# Mutations at a nanobody interface with a SWIM-type domain

The nanobody covered a face of the target built largely from β-strands, where small hydrophobic side chains lay among polar and charged ones, bordered by loop and helix residues. The target was a SWIM-type domain-containing protein from Chloroflexota.

Target sequence: MKPTNIKQLQAQSRRMQAHRVDRHTLVVQSTSNPQANHIVTVEFDKEDIVQARCTCQWALNRGVACTHVMAALEYLASKKNRTLSFWPTREDAQRQKQRVFYLAGQGKDEDQDNGVWITSRTG

Starting nanobody: QLQLVESGGGLVQAGGSMRLSCAASGTISNSYMGWHRQAPGKQRELVARIVRGMIRYDDSVKGRFTISRDNTKNTVYLQMNSLKVEDTAVYYCAAIDIGGDYDYAYSMYWGQGTQVTVSS

Predicted complex (target, then binder):
Amino acid sequence: MKPTNIKQLQAQSRRMQAHRVDRHTLVVQSTSNPQANHIVTVEFDKEDIVQARCTCQWALNRGVACTHVMAALEYLASKKNRTLSFWPTREDAQRQKQRVFYLAGQGKDEDQDNGVWITSRTG
Amino acid sequence: QLQLVESGGGLVQAGGSMRLSCAASGTISNSYMGWHRQAPGKQRELVARIVRGMIRYDDSVKGRFTISRDNTKNTVYLQMNSLKVEDTAVYYCAAIDIGGDYDYAYSMYWGQGTQVTVSS
């Protein structure tokens, strides 16, 4: 299930700090509310697909691309000098004419819970 | 302050099995729990970790090692099968408690380590 307010969530993710605790695991912290801290796990596939899961309530209910996942992925991208943007559709992402990744959903039901598209640019 | 105590290490022949245990002094049901190892002259590296039900193994141990958690005992286990000489290292239990005190909400806690030696 993807969020309907991706732009607002991306803006919120900028106010979070991420810290890497192992190759595939990050802690994401709110600077204003310590009870909003969460753990994000990240898996990279060979075909520009990334899977990321969070301990937050949205993610527990099969949500994709919470603010914590966005912050974690932005942190990882920043270590490679790359900036990410998040898009609800492939077409929106492709219009940016940048490298495109797919943040995969977890759903297997008939709703075909679709993921979120990511563009990555240098800088 | 969360304390972690490892046990179960020792000497084992290649091809053998061993089970490590890590007992935590507090509730760990929603926390990161993991095993890292450090071989002589190498950096500490992740072996396996569990966050709720999200399990990750290092590629070098997939299919041979299994991490599990018993929340009633606040204990995490590492079952190690088909051991190789390359698995020789000090194994450390690690934890993060994200529901804790303000000062420790993201602190990573480590055990003292237990030696695993795999002989050929």
């Amino acid at each position: 299930m993807k969020p309907t307010n991706i732009k607002q969530l991306q803006a919120q993710s900028r106010r979070m700090q991420a810290h890497r605790v192992d190759r595939h695991t990050l802690v994401v912290q709110s600077t204003s509310n310590p009870q909003a801290n969460h753990i994000v796990t990240v898996e990279f596939d060979k075909e520009d697909i990334v899977q990321a899961r969070c301990t937050c309530q949205w993610a527990l209910n099969r949500g994709v691309a919470c603010t914590h996942v966005m912050a974690a992925l932005e942190y990882l991208a920043s270590k490679k000098n790359r900036t990410l943007s998040f898009w609800p559709t492939r077409e929106d992402a492709q219009r940016q004419k940048q490298r495109v990744f797919y943040l995969a959903g977890q759903g297997k039901d008939e709703d075909q819970d679709n993921g979120v598209w990511i563009t990555s640019r240098t800088g | 302050q969360l304390q972690l105590v490892e046990s179960g290490g020792g000497l084992v022949q290649a091809g053998g099995s061993m089970r490590l245990s890590c007992a935590a002094s507090g509730t760990i049901s929603n926390s990161y729990m993991g095993w890292h190892r450090q071989a002589p002259g190498k950096q500490r590296e992740l072996v396996a970790r569990i966050v709720r039900g999200m399990i990750r193994y290092d590629d070098s141990v997939k299919g041979r090692f299994t991490i599990s958690r018993d929340n009633t005992k606040n204990t995490v286990y590492l079952q190690m099968n088909s051991l190789k000489v390359e698995d020789t290292a000090v194994y450390y239990c690690a934890a993060i408690d994200i529901g804790g005190d303000y000062d420790y909400a993201y602190s990573m806690y480590w055990g003292q380590g237990t030696q695993v030696t795999v002989s050929s």

All structures and outcomes were computed rather than measured, so experiments might show different effects on binding. Each step mutated the parent, the best design up to that point. Numbering ran sequentially along each chain and followed no antibody scheme.

## CDR3 and the strand face

Step 1 introduced I98V/D103Y into CDR3, the third binding loop. I98 had rested against target I39, while D103 had no lasting contact. The calculation favored the pair, and both were kept. V98 reached target V27, N37 and I39, and Y103 grazed target P34 and Q35. The smaller valine may have let the loop settle closer, although neither mutation was tested alone.

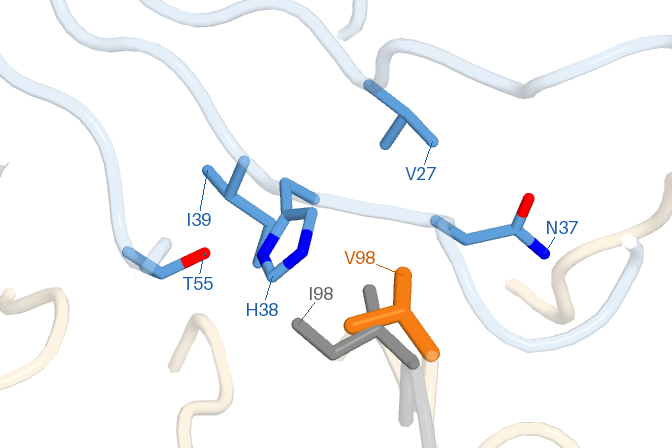
I98V with target V27, N37, H38 and I39, showing the old side chain in gray, the new one in orange and target residues in blue. Throughout, dashed lines are the polar contacts of just the one model drawn; the text counts only contacts that most of the models share.

Step 2 made S107T at a CDR3 position with no stable target contact. The result was a better predicted binder and became the parent. T107 also stayed clear of the target, but binder R52, Y102 and A105 gained contacts with target T55, P34 and H19, respectively, while some others lapsed. The β-branched threonine perhaps acted through loop shape.

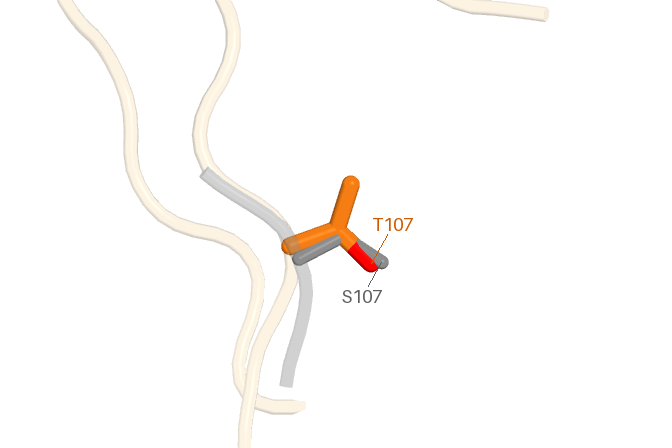
S107T, with no target residue near enough to be drawn.

Step 3 combined D101V/Y102T. D101 had brushed target Q29 and P34, and the Y102 ring had lain against that proline. This variant was disfavored and dropped. The T102 backbone hydrogen-bonded to target Q29, but V101 only skimmed target P34, and binder A105 left target H19 and Q29. The lost packing may have outweighed the gains.

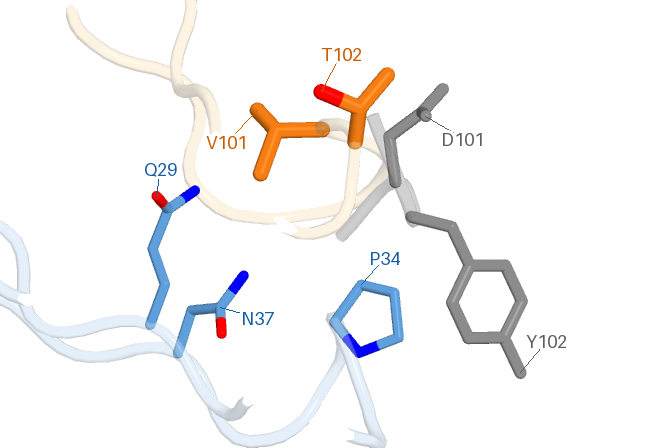
D101V/Y102T beside target Q29, P34 and N37.

In step 4, Y102G alone removed the ring that met target P34. It gave a poorer predicted binder. G102 made only slight contact with target N37, and binder A105 lost its contacts with target H19, Q29 and N37. In this parent, tyrosine probably supported a loop arrangement that flexible glycine could not hold.

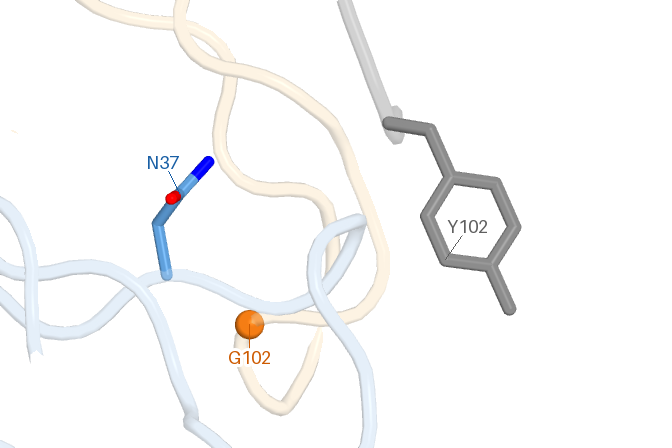
Y102G near target N37, with the old binder superimposed on the new pose.

## Contacts across the binding loops

Step 5 paired CDR1 and CDR2 mutations in S31M/R56N. S31 had lightly touched target I39, whereas R56 had lain against target H24 and formed a salt bridge with target E43. The calculation strongly disfavored the change. M31 found no steady partner, and N56 scarcely reached either of the arginine's partners. Loss of the salt bridge to a short, neutral side chain was a likely cause, though S31M may have contributed.

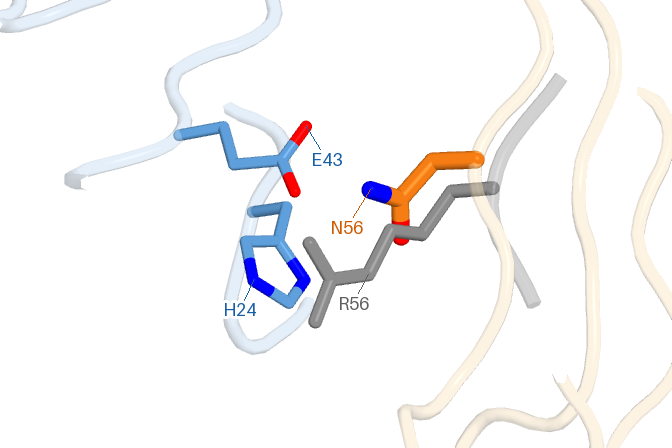
R56N with target H24 and E43.

Step 6 returned to CDR3 with G99L/D101V/Y102T. G99 had lacked a stable contact, D101 had grazed target Q29 and P34, and Y102 had leaned on the same proline. This was a better predicted binder, and all three mutations were carried forward. L99 met target Q35, and V101 lay against target V27 and Q29. The V101 and T102 backbones hydrogen-bonded to target N37 and H19, respectively. Only G99L distinguished this variant from step 3, so leucine turned a disfavored pair into a favored combination, possibly by reseating the loop.

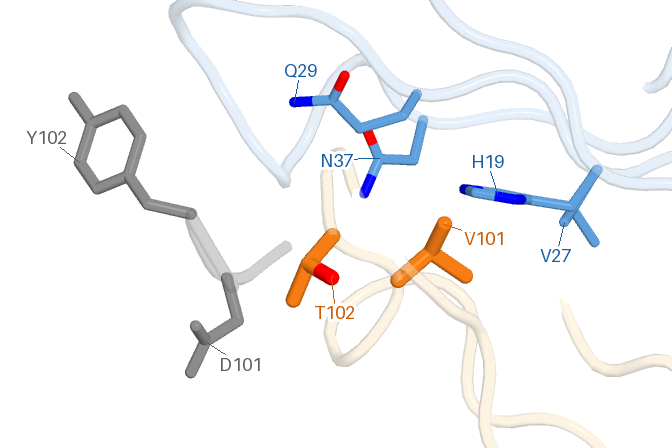
D101V/Y102T among target H19, V27, Q29 and N37, with the old binder superimposed on the new pose.

Step 7 made M33V in CDR1, where methionine had no persistent target contact. The mutation was favored by the calculation and retained. V33 likewise stayed off the target, and binder I96 lost its contact with target V27. The contacts did not explain the gain.

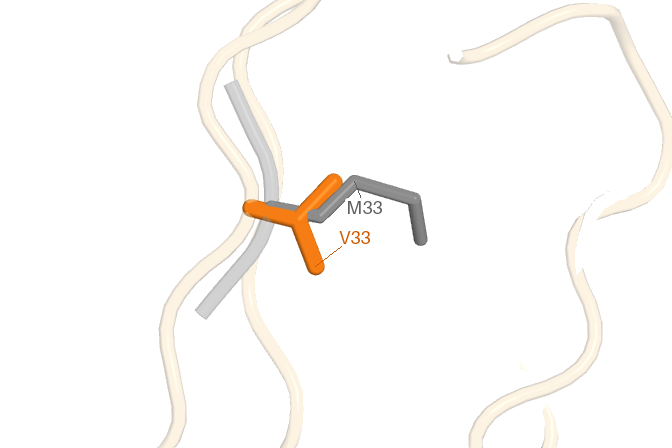
M33V, with no target residue within drawing range.

Step 8 introduced Y32F/T102H/Y106F. Y32 in CDR1 had contacted target V21, D22 and T25, hydrogen-bonding to the aspartate. The T102 backbone had bonded to target H19, and Y106 had covered target H19, R20, V21 and V27. Predicted binding was poorer. F106 preserved that packing, but F32 kept only target T25, and the H102 backbone bonded to target Q29 instead. Binder R49 also lost its hydrogen bond to target T25. Removing the Y32 hydroxyl plausibly loosened this polar cluster, but its effect was not isolated.

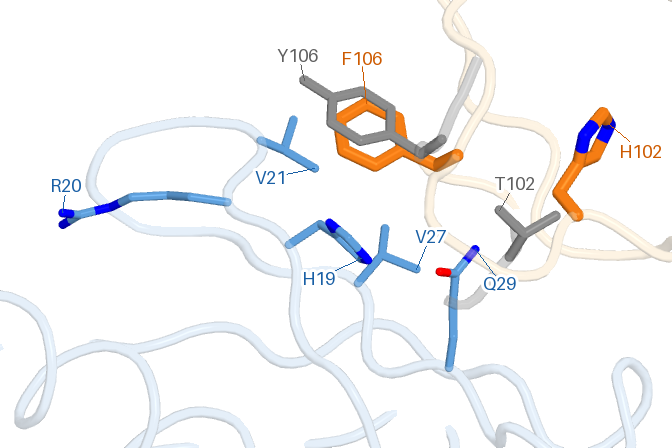
T102H/Y106F with target H19, R20, V21, V27 and Q29.

Step 9 placed M54Q/R56T in CDR2. M54 had rested on target T41 and R53, while R56 had a hydrogen bond to target H24 and the salt bridge to target E43. The variant was a far poorer predicted binder. Its complex could not be modelled reliably, leaving the new contacts unknown. As in step 5, the missing arginine charge was a possible cause.

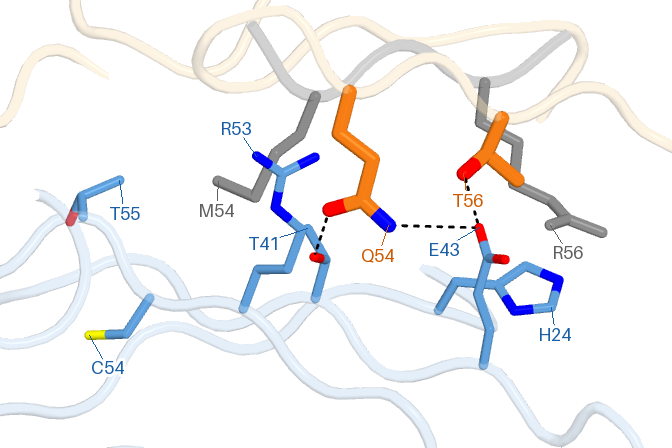
M54Q/R56T with target H24, T41, E43 and R53.

Step 10 enlarged a CDR3 ring with Y104W, where tyrosine had only grazed target H19. The calculation disfavored it. W104 lay along target Q17, A18 and H19 and hydrogen-bonded to the glutamine, but binder L99 and V101 lost target Q35 and V27, respectively. The larger ring seemed to gain its contacts at the expense of the rest of the loop.

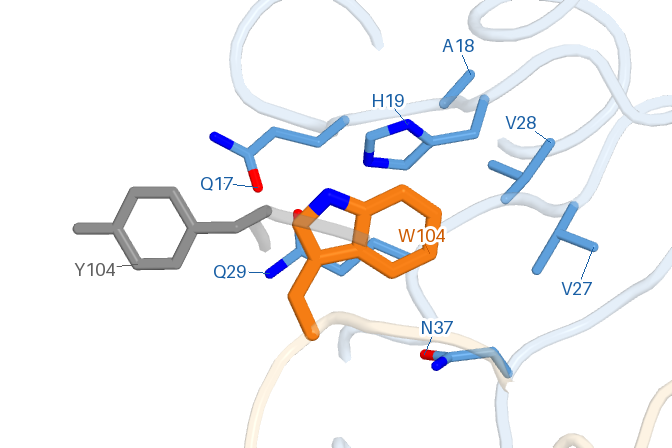
Y104W near target Q17, A18, H19 and V27, with the old binder superimposed on the new pose.

Step 11 combined CDR2 and CDR3 mutations in G53D/I96V. G53 had just reached target R53, and I96 had contacted target V21. The pair gave a better predicted binder and entered the parent. D53 formed a salt bridge with target R53, while V96 kept target V21. Binder R52 gained a hydrogen bond to the target C54 backbone, and binder V98 added target H38. Charge pairing offered a likely explanation, although the two mutations were not separated.

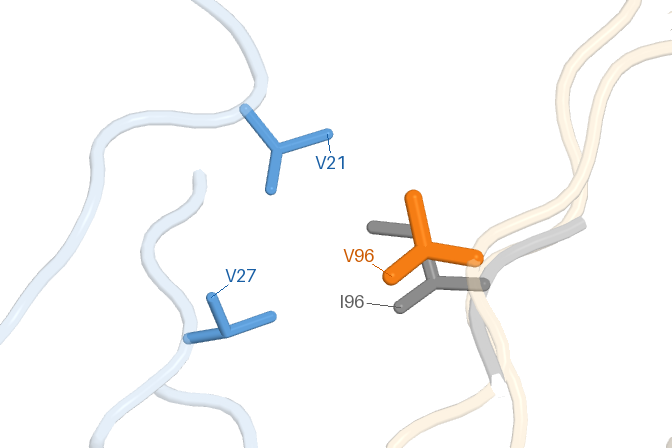
I96V beside target V21 and V27.

## The CDR3 footprint

Step 12 made V98I/L99N. V98 had sat against target N37, H38 and I39, and L99 against target Q35. Predicted binding was essentially unchanged, and the parent stayed. I98 added target V27, whereas N99 gave up target Q35 and merely brushed target N37. Gain and loss may have cancelled.

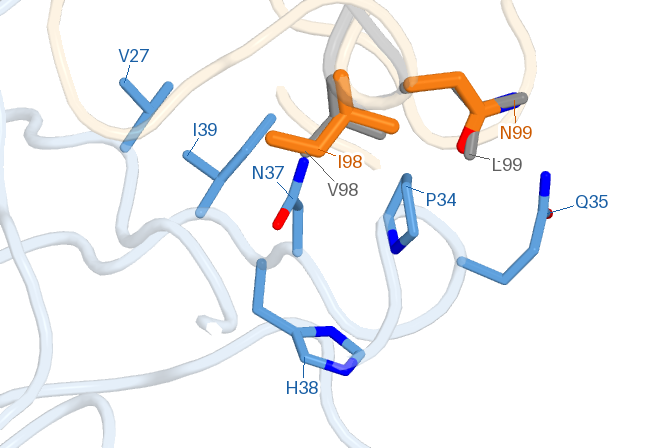
V98I/L99N with target V27, Q35, N37, H38 and I39.

In step 13, Y104Q/M108E replaced residues that had lightly touched target H19 and V21, respectively. The variant was disfavored. Q104 skimmed target N37, and E108 had no lasting contact. Elsewhere, binder T102 lost its backbone bond to target H19, and binder V98 and Y106 lost some packing. The replaced residues may therefore have helped to position the loop.

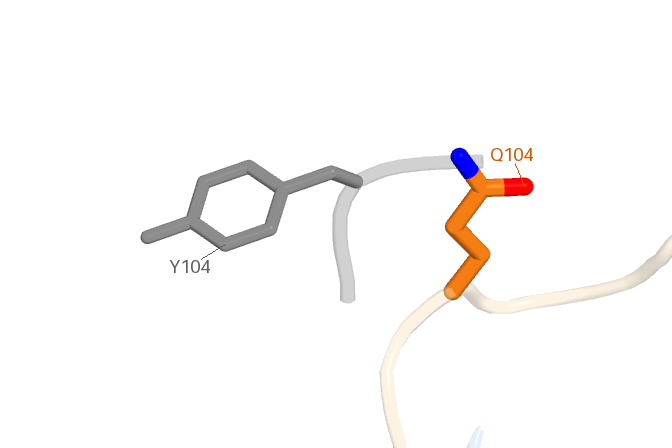
Y104Q, with the old binder superimposed on the new pose and no target residue close enough to show.

Step 14 tested Y106H. The tyrosine had spanned target H19, R20, V21 and V27 and hydrogen-bonded to the target R20 backbone. A poorer predicted binder resulted. H106 retained only target H19 and V27, and binder V98 and L99 also lost contacts. The smaller, more polar ring probably could not cover the whole patch.

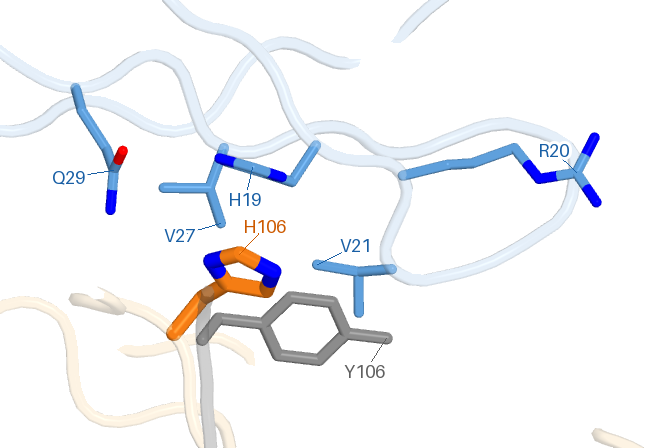
Y106H against target H19, R20, V21 and V27.

## The CDR1 and CDR2 footprint

Step 15 introduced M54E, where methionine had lain against target T41 and R53. It was disfavored by the calculation. E54 kept both contacts and added a hydrogen bond to target T41, but it formed no salt bridge, and binder R52 lost its bond to target C54. Partly burying a carboxylate next to binder D53 may have cost more than the new bond returned.

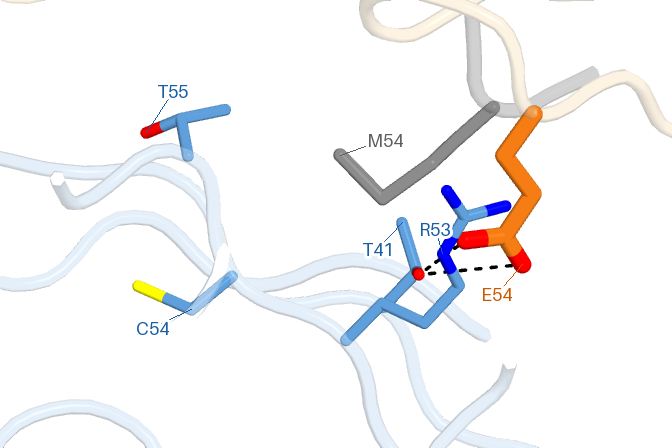
M54E with target T41, R53, C54 and T55.

Step 16 made Y32K/M54D. Y32 had engaged target V21, D22 and T25, and M54 had contacted target T41 and R53. Predicted binding was far poorer. No dependable placement of the nanobody emerged, so contacts could not explain the result. Exchanging two packing side chains for charged ones may have disrupted both sites.

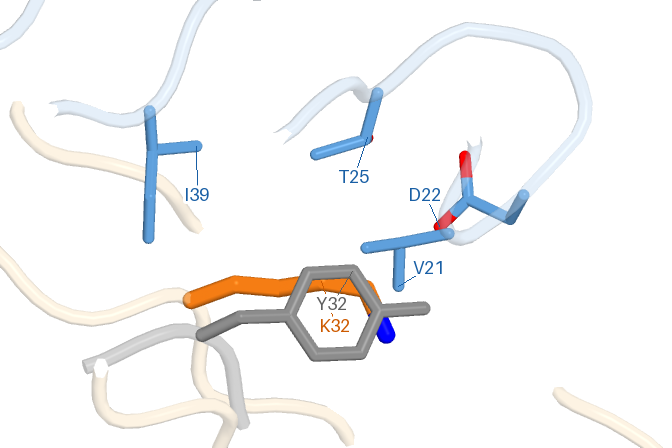
Y32K with target V21, D22, T25 and I39.

## The assembled interface

The best design came from step 11 and carried M33V/G53D/I96V/I98V/G99L/D101V/Y102T/D103Y/S107T. It was a far better predicted binder than the starting nanobody, and its interface was modelled with confidence.

Final nanobody: QLQLVESGGGLVQAGGSMRLSCAASGTISNSYVGWHRQAPGKQRELVARIVRDMIRYDDSVKGRFTISRDNTKNTVYLQMNSLKVEDTAVYYCAAVDVLGVTYYAYTMYWGQGTQVTVSS

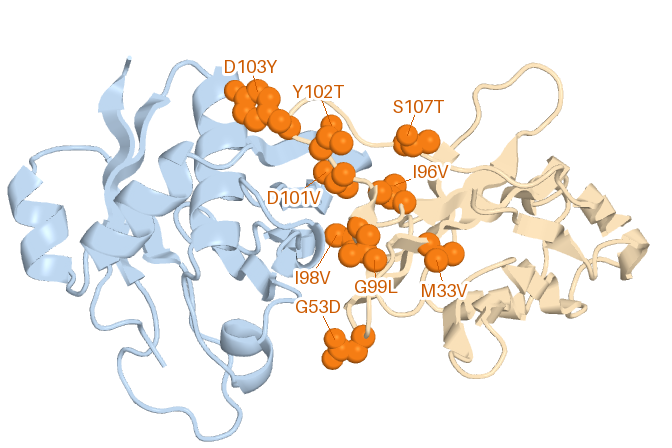
The final complex, with the target in pale blue, the binder in pale orange and side chains that differ from the start as orange spheres.

The predictions favored binder tyrosines at 32 and 106, which combined packing around target V21 with hydrogen bonds to target D22 and the target R20 backbone. In CDR2 they favored an uncharged M54 between complementary charges, with binder D53 facing target R53 and binder R56 facing target E43. In CDR3, the preferred combination had valines at 96, 98 and 101, leucine at 99, and backbone hydrogen bonds to target H19 and N37. Binder V33 and T107 helped without steady target contact.

The calculation argued against an acidic residue at binder position 54, tryptophan at 104, histidine at 106, and combinations that replaced binder Y32 or R56. It did not reliably reward added contacts, particularly when other parts of the binder lost theirs.